Researcher: The target is a DUF7811 domain-containing protein from Chlamydomonadales, possibly just one domain of it: MHRKQLVRPMPTWEEQSLCIGATFSVAATNGMDDTRRVSIEGFCQSVDYLFASVQDALESDLGGEVLMHERQIKSGLHEVLKLTVAVPFLFGVPPQLEVLNEAIRTGGGIVDRVRHVWLIQAGSGL

The starting binder is a nanobody: QVQLVESGGGLVQAGGSLRLSCAASGSTISDLSVGWYRQAPGKQRELVAAIFRKGRTGYADSVKGRFTLSRDNAKNTVYLQMNSLKPEDTAVYYCNVGPPSNYWGQGTQVTVSS

Folding the sequences together gives this model.
């Protein structure tokens, strides 16, 4: 299904008749331990194309898998894609985070935010 | 409760081969993502190879082409075949299961002599 993005000063009509696009959230770990993760968020025109591109990269260059896949519709026609993926060498040498970002871009994703979360070792229990 | 029992470590000459085993109990191996890590003295533990539930495998560049993961569902076991071993492969090798189980084996020593 093709959609054209229209910009108008009448938001009520836009909310009911147009899909401006979709958003996505990709959570990535190495799939084996949870000490480090990355969240990649942004926009896309087609959640199906984005998902297919990420899945293809996981099956080829990244050597990983989709752990969870969820699609929601919010505010009528606004789609949200939530993916959780395992990329075993996401933080390897060389790191594969940029390969994942490129797969998202190839799937028509516009990356808005990349967040890193680390488990900080808190103690001196040794 | 998932538990893992590692075996197959030992001393081997450079250029030799070893096969490590990670036998699972308490869960079916095909429902698990299983990784092999190694840790040499004074270094951080590093992921060497992983096999995911669908059977897809990934390898660190340092072992690609030399190490092969396989899964035998009938024996509920993951194998790491290590060929063309080098002294730099010397480490304690751990198998683990990723989330939600987050279980780690006790490790098996691999020593590659020149």
């Amino acid at each position: 299904m093709h959609r054209k993005q229209l910009v108008r000063p009448m938001p009520t009509w836009e909310e009911q008749s147009l899909c401006i696009g979709a958003t996505f959230s990709v959570a990535a770990t190495n799939g084996m331990d949870d000490t480090r993760r990355v969240s990649i968020e942004g926009f896309c025109q087609s959640v199906d194309y984005l998902f297919a591109s990420v899945q293809d990269a996981l099956e080829s260059d990244l050597g990983g898998e989709v752990l969870m896949h969820e699609r929601q519709i919010k505010s009528g026609l606004h789609e949200v894609l939530k993916l959780t993926v395992a990329v075993p060498f996401l933080f390897g040498v060389p790191p594969q985070l940029e390969v994942l970002n490129e797969a998202i871009r190839t799937g028509g994703g516009i990356v808005d935010r990349v967040r890193h979360v680390w488990l900080i070792q808190a103690g001196s229990g040794l | 409760q998932v538990q893992l029992v590692e075996s197959g470590g030992g001393l081997v000459q450079a250029g030799g081969s070893l096969r490590l085993s990670c036998a699972a109990s308490g869960s079916t191996i095909s429902d698990l993502s299983v990784g092999w890590y190694r840790q040499a003295p004074g270094k951080q533990r590093e992921l060497v190879a992983a096999i995911f539930r669908k059977g897809r495998t990934g390898y660190a560049d340092s072992v690609k082409g030399r190490f092969t993961l396989s899964r035998d569902n009938a024996k509920n076991t993951v194998y790491l075949q290590m060929n063309s071993l080098k002294p730099e492969d010397t480490a304690v090798y751990y198998c683990n299961v990723g989330p939600p189980s987050n279980y780690w084996g006790q490790g098996t020593q691999v020593t590659v002599s020149s």

Where is the site?

Modeller: Mostly on target loops, including N30 to D34, G63, G64, P88 and F89, beside strand residues E65, L67 and A86. Numbering runs sequentially along each chain, with no antibody scheme. Every structure and outcome here is computed rather than measured.

Researcher: Consider Y59K+V97D as the first step. Does it raise, lower or preserve binding?

Modeller: It lowers predicted binding. CDR2 and CDR3 each gain a charge, but neither this variant nor the start docks reliably, so contacts cannot explain it.

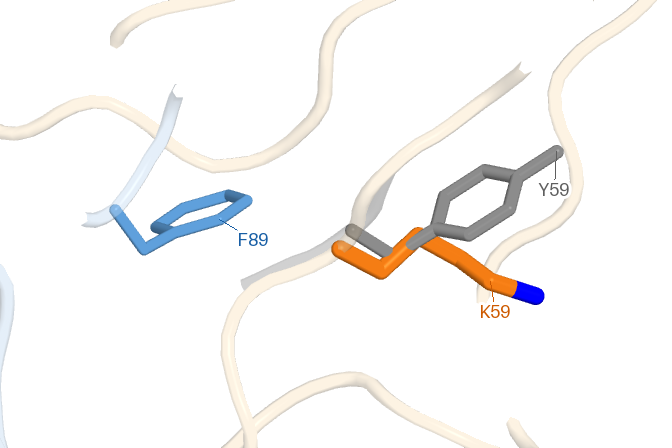
Y59K near target F89, with the old side chain gray, the new one orange and target residues blue. In every panel, a dashed line is a polar contact in that particular model; a bond that most other predictions lack is treated as absent in the text.

Researcher: G35F+G98I: keep or toss?

Modeller: Toss; modelled binding worsens. Glycines in CDR1 and CDR3 become bulky and hydrophobic, with no trustworthy pose to show why that hurts.

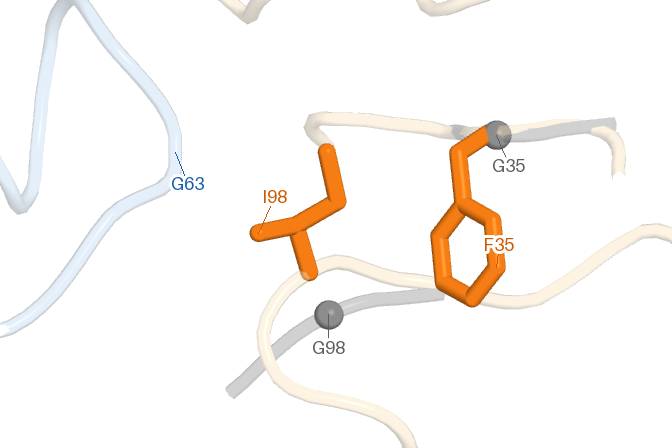
G35F+G98I with target G63, the old binder laid onto the new pose.

Researcher: F52Q: good idea or bad?

Modeller: Bad; binding is predicted to drop. A CDR2 aromatic ring becomes a polar amide, and the binder's placement stays uncertain.

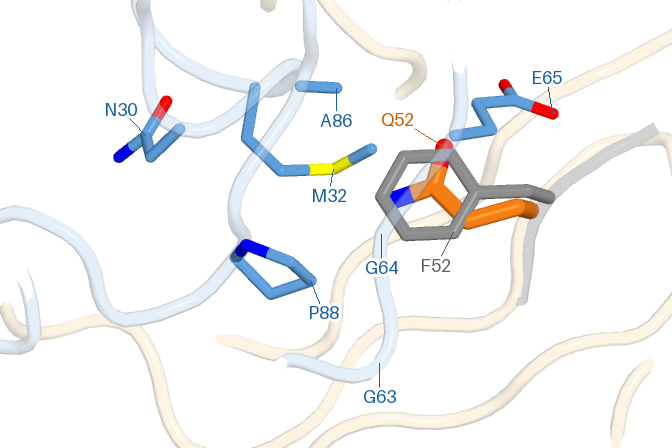
F52Q with target M32, G64, E65, A86 and P88.

Researcher: Would S33D+G58M make a stronger or weaker binder?

Modeller: Weaker, by prediction. CDR1 gains an acid and CDR2 a long hydrophobic side chain, neither with dependable contacts to interpret.

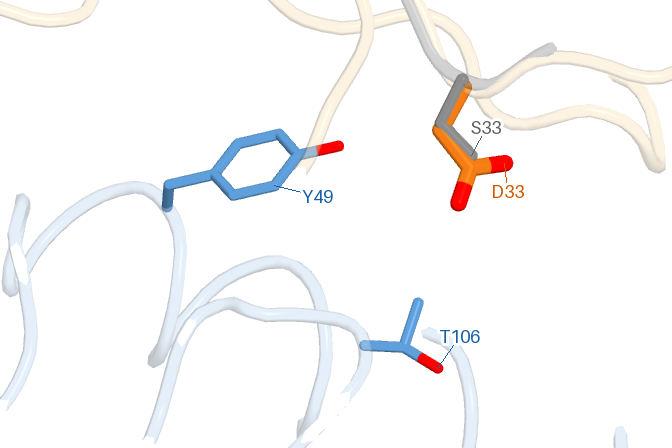
S33D with target Y49 and T106, the old binder laid onto the new pose.

Researcher: Say we introduce G58N+P99G. Gain, loss or no real change?

Modeller: A predicted loss. Backbone flexibility probably changes in CDR2 and CDR3, but the docking remains unresolved.

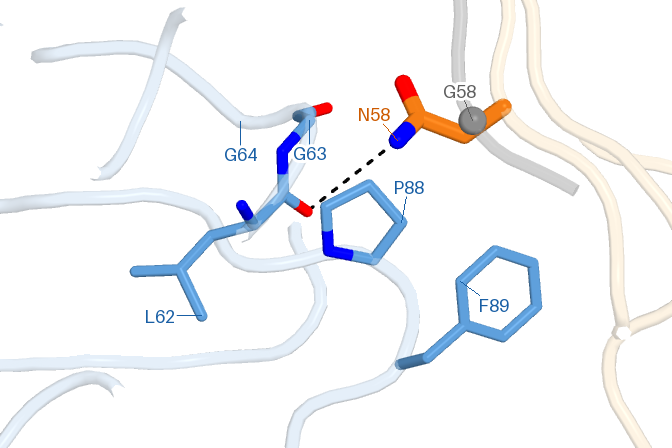
G58N with target L62, G63, P88 and F89.

Researcher: Is R56F+G98S a gain-of-affinity pair?

Modeller: No, computed affinity falls. A ring replaces a CDR2 arginine and CDR3 gains a hydroxyl, again without a settled pose.

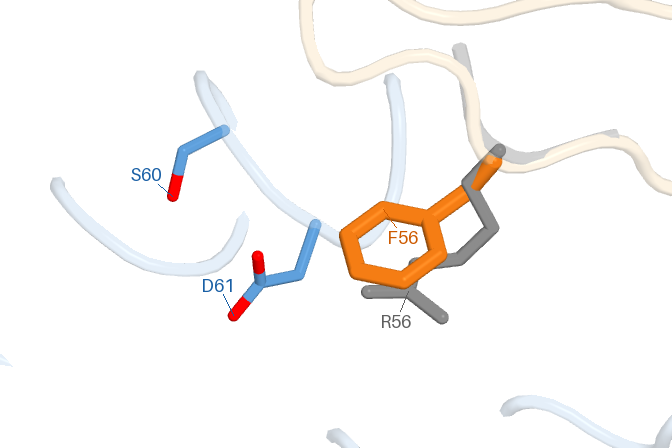
R56F with target S60 and D61, the old binder laid onto the new pose.

Researcher: Consider R56S. Does it raise, lower or preserve binding?

Modeller: It raises predicted binding greatly. The binder now docks convincingly, with S56 in CDR2 hydrogen bonding to the backbone of target G64. A short polar side chain plausibly fits against this glycine loop where arginine or phenylalanine would crowd it. This becomes the best design so far.

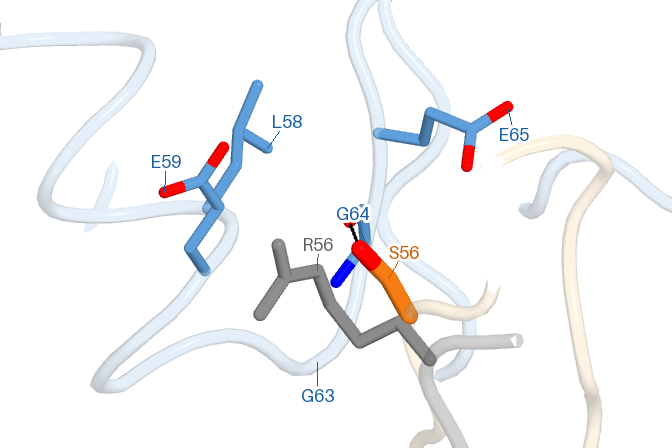
R56S with target G63, G64 and E65.

Researcher: F52Y+N96Y on top of that: keep or toss?

Modeller: Toss; predicted binding is far worse. Binder F52 lies against target G31, G64, E65, A86 and P88. Tyrosine keeps those and adds target M32 and a hydrogen bond to the N30 backbone. Binder N96 only grazes M32, whereas Y96 presses on it and bonds to its backbone. Binder L47 moves from target P88 to M32. The added contacts do not explain the decline.

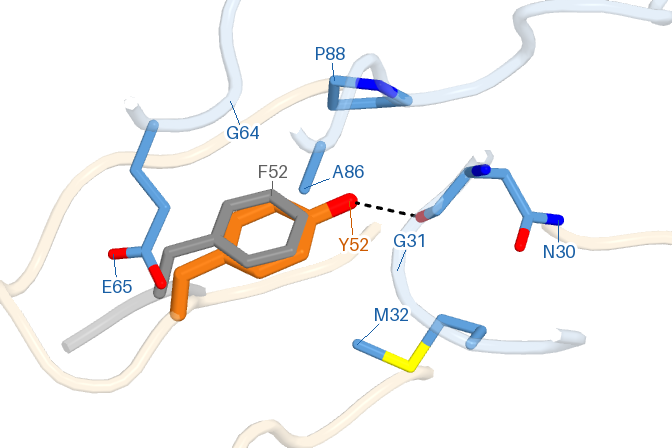
F52Y with target N30, G31, M32, E65 and P88.

Researcher: F52G+R53K: good idea or bad?

Modeller: Bad; modelled binding drops sharply. The pose becomes uncertain, taking with it the F52 packing and the backbone hydrogen bond from binder R53 to target E65. Removing the ring is a plausible cause, though this step does not isolate it.

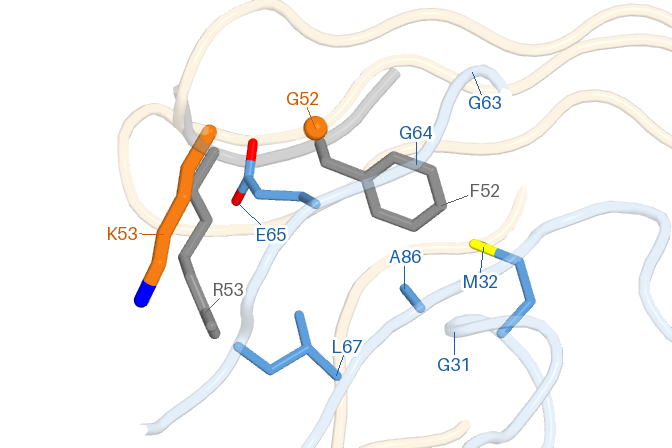
F52G+R53K laid onto the earlier pose, with target G31, G64, E65 and A86.

Researcher: With S33R+N102L, is the binder stronger or weaker?

Modeller: Stronger, as modelled, and both carry forward. Binder S33 only brushes target G31 and M32. Arginine reaches further, hydrogen bonding to the G31 backbone and lying along target E65 in a salt bridge. In CDR3, position 102 trades a faint contact with target M32 for one with Q121. Binder F52 picks up target M32 and S56 picks up G63, while binder K54 loses its backbone bond to E65. Arginine's chemistry suits the site, but the credit belongs to the pair.

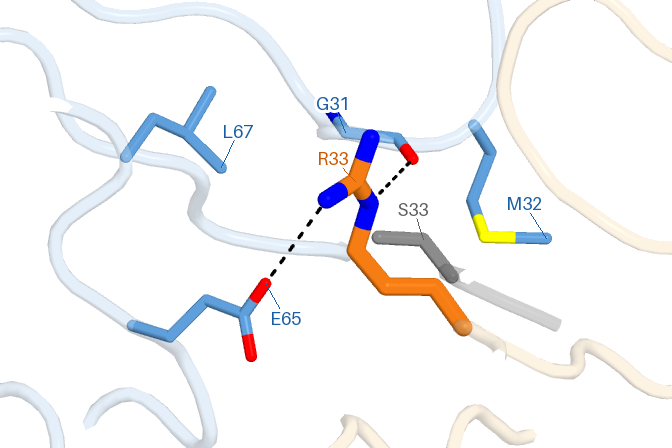
S33R with target G31, M32, E65 and L67.

Researcher: Say we add R53H+P99I. Gain, loss or no real change?

Modeller: A large predicted loss. Binder R53 now holds target E65 by a salt bridge as well as its backbone bond, and P99 rests on target M32 and D34. In the variant the pose shifts: H53 skims target S46 to D48, I99 meets target F43, and binder R33 loses its G31 bond and E65 packing.

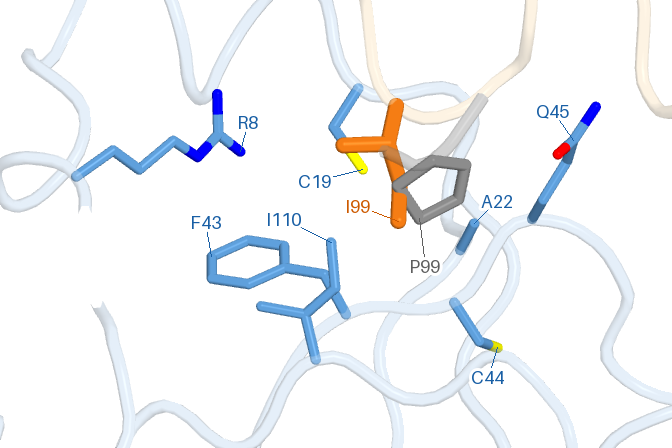
P99I with target F43, C44 and Q45, the old binder laid onto the new pose.

Researcher: Does R33H+P99N gain affinity?

Modeller: No, expected affinity falls steeply. Histidine, shorter and mostly neutral, only grazes target G31, M32, E65 and L67, without arginine's hydrogen bond or salt bridge. N99 finds no lasting partner, and binder Y37 comes off M32. Binder K54 regains E65, apparently too little to compensate.

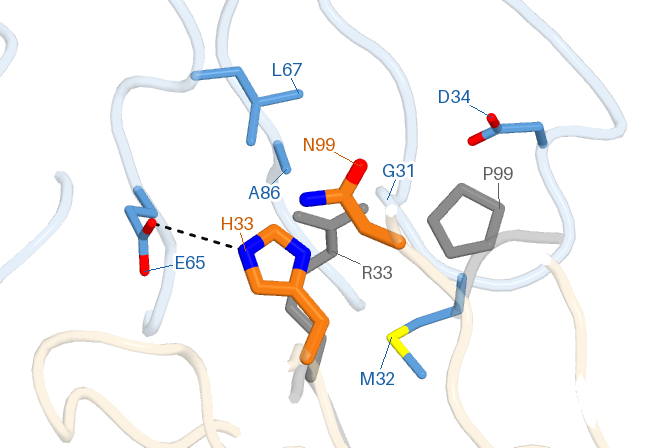
R33H+P99N with target G31, M32, D34 and E65.

Researcher: Consider G58E+N96F. Is binding raised, lowered or preserved?

Modeller: Greatly lowered in the prediction, with no reliable docking. Binder G58 and N96 lightly touch target F89 and M32 respectively, so much larger replacements may not be accommodated.

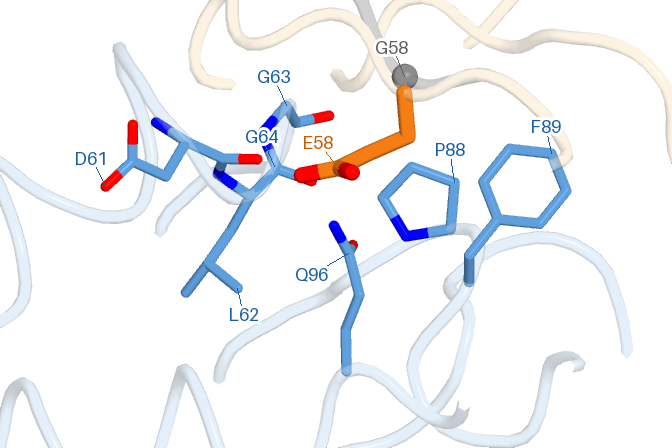
G58E laid onto the earlier pose, with target D61, P88 and F89.

Researcher: R53K alone: keep or toss?

Modeller: Either; predicted binding is about the same, so R53 stays. Lysine keeps the backbone bond and lies against target E65 without the salt bridge, suggesting that bridge is dispensable. This also points to F52G as the trouble in the earlier pair.

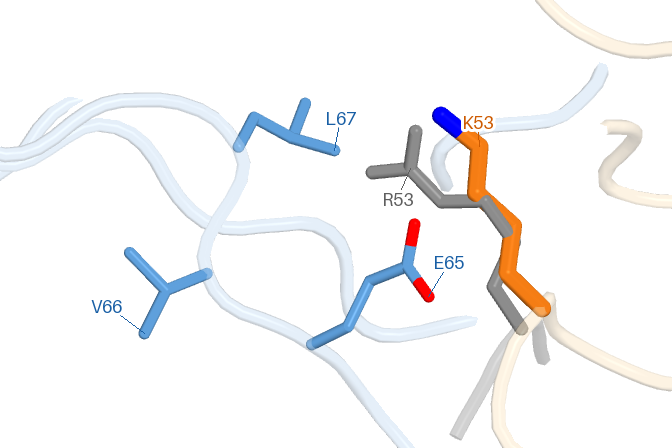
R53K with target E65, V66 and L67.

Researcher: R53F: good idea or bad?

Modeller: Bad; computed binding falls a long way, and no dependable pose preserves the bonds to target E65. Since lysine is tolerated, a flexible, positive side chain seems to suit this acidic neighbour better than a ring.

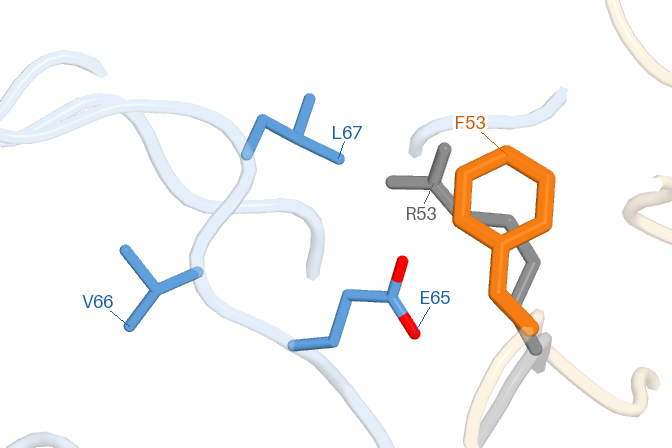
R53F with target E65, V66 and L67.

Researcher: Would F52S+G98Y be stronger or weaker?

Modeller: Far weaker, by prediction, and the docking becomes unclear. Serine probably cannot cover the patch under binder F52, while tyrosine may crowd target G31 and M32, which G98 just touches. Either could be responsible.

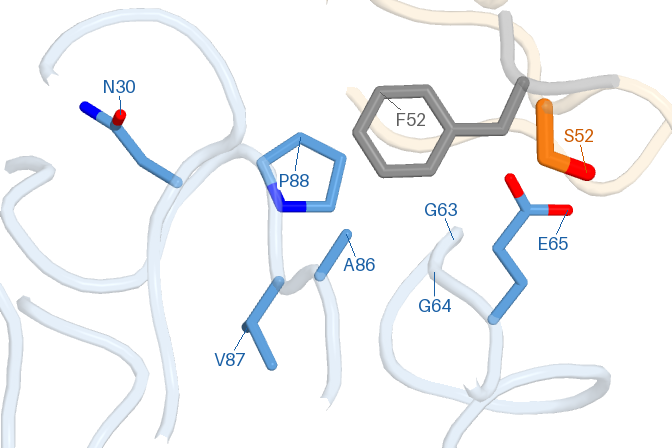
F52S with target G64, E65, A86 and P88.

Researcher: Say we make R33N+R53K. Gain, loss or no real change?

Modeller: A large modelled loss, leaving no settled pose. R53K alone is neutral, so suspicion falls on R33N: asparagine is short and uncharged, and cannot replace the salt bridge to target E65.

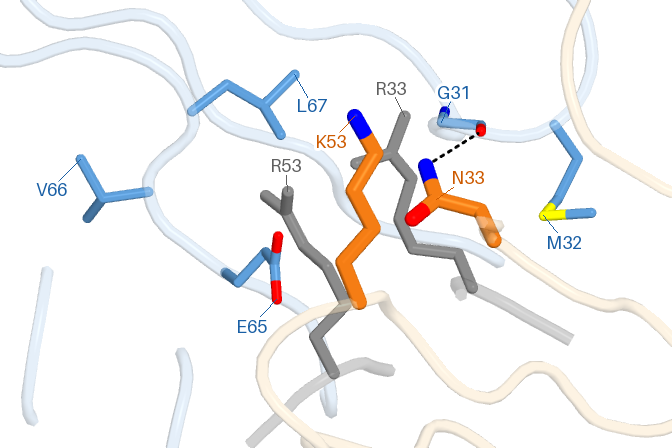
R33N+R53K with target G31, M32 and E65.

Researcher: Is V34L a gain-of-affinity substitution?

Modeller: No, predicted affinity is essentially unchanged, and V34 stays. Both hydrophobic side chains at this CDR1 position make only glancing contact with target M32.

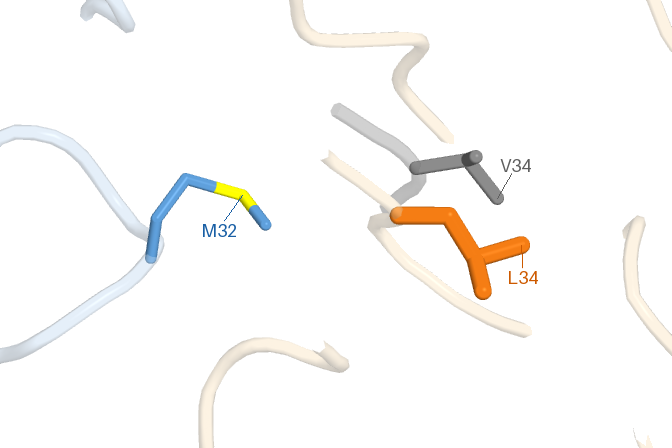
V34L with target M32.

Researcher: Consider G58S+S101D. Does it raise, lower or preserve binding?

Modeller: It raises predicted binding, and both are kept. Where binder G58 hardly reaches target F89, serine nestles against P88 and F89, although binder S56 loses its packing on target G63. Position 101 in CDR3 has no consistent contact before or after. Serine may fill a small gap, but a contribution from the new charge cannot be excluded.

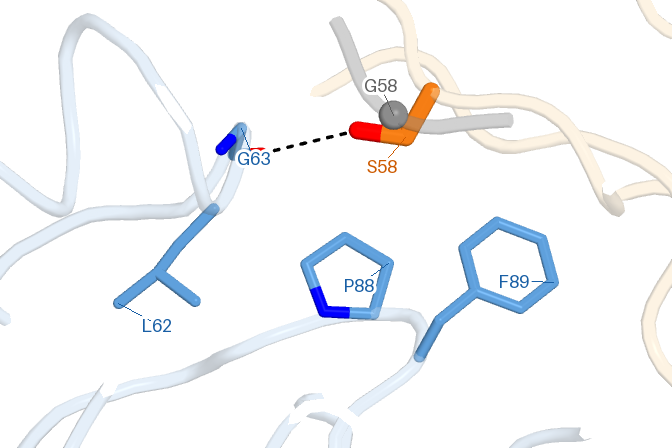
G58S with target L62, G63, P88 and F89.

Researcher: Which design is best overall?

Modeller: The one carrying S33R+R56S+G58S+S101D+N102L, with a confident interface and far better predicted binding than the start: QVQLVESGGGLVQAGGSLRLSCAASGSTISDLRVGWYRQAPGKQRELVAAIFRKGSTSYADSVKGRFTLSRDNAKNTVYLQMNSLKPEDTAVYYCNVGPPDLYWGQGTQVTVSS

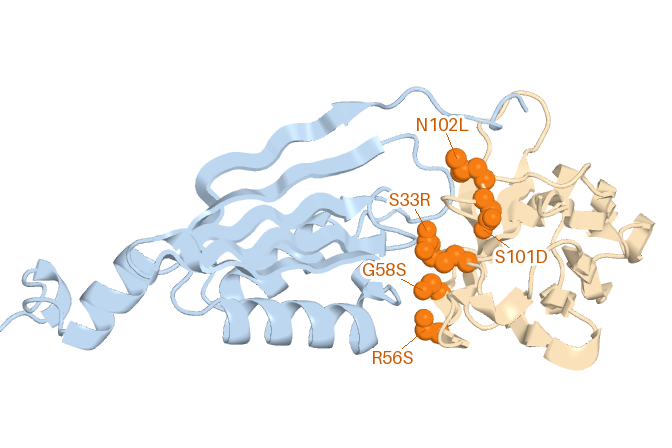
The final complex, target pale blue and binder pale orange, with side chains that differ from the start as orange spheres.

Researcher: What does this target want from a binder?

Modeller: The predictions favor a small polar residue at binder position 56, the only substitution that helps on its own, though its bond to target G64 is not among the final contacts. Around target E65 they favor long, positive side chains: arginine at 33, and arginine or lysine at 53. Binder F52 spans target M32, G64, E65, A86 and P88, while binder L47, A50, A60 and a small serine at 58 cover target P88 and F89.

The target's N30 to D34 loop is held by hydrogen bonds from binder R33, Y37 and N96 and by packing from P99. Framework D61 and W104 add contacts with target P94 and L126.

The predictions disfavor replacing F52, shortening R33, or putting a ring at 53. Bulk at 58, 96 or 98 and loss of P99 also look unfavorable, though that evidence comes only from paired substitutions.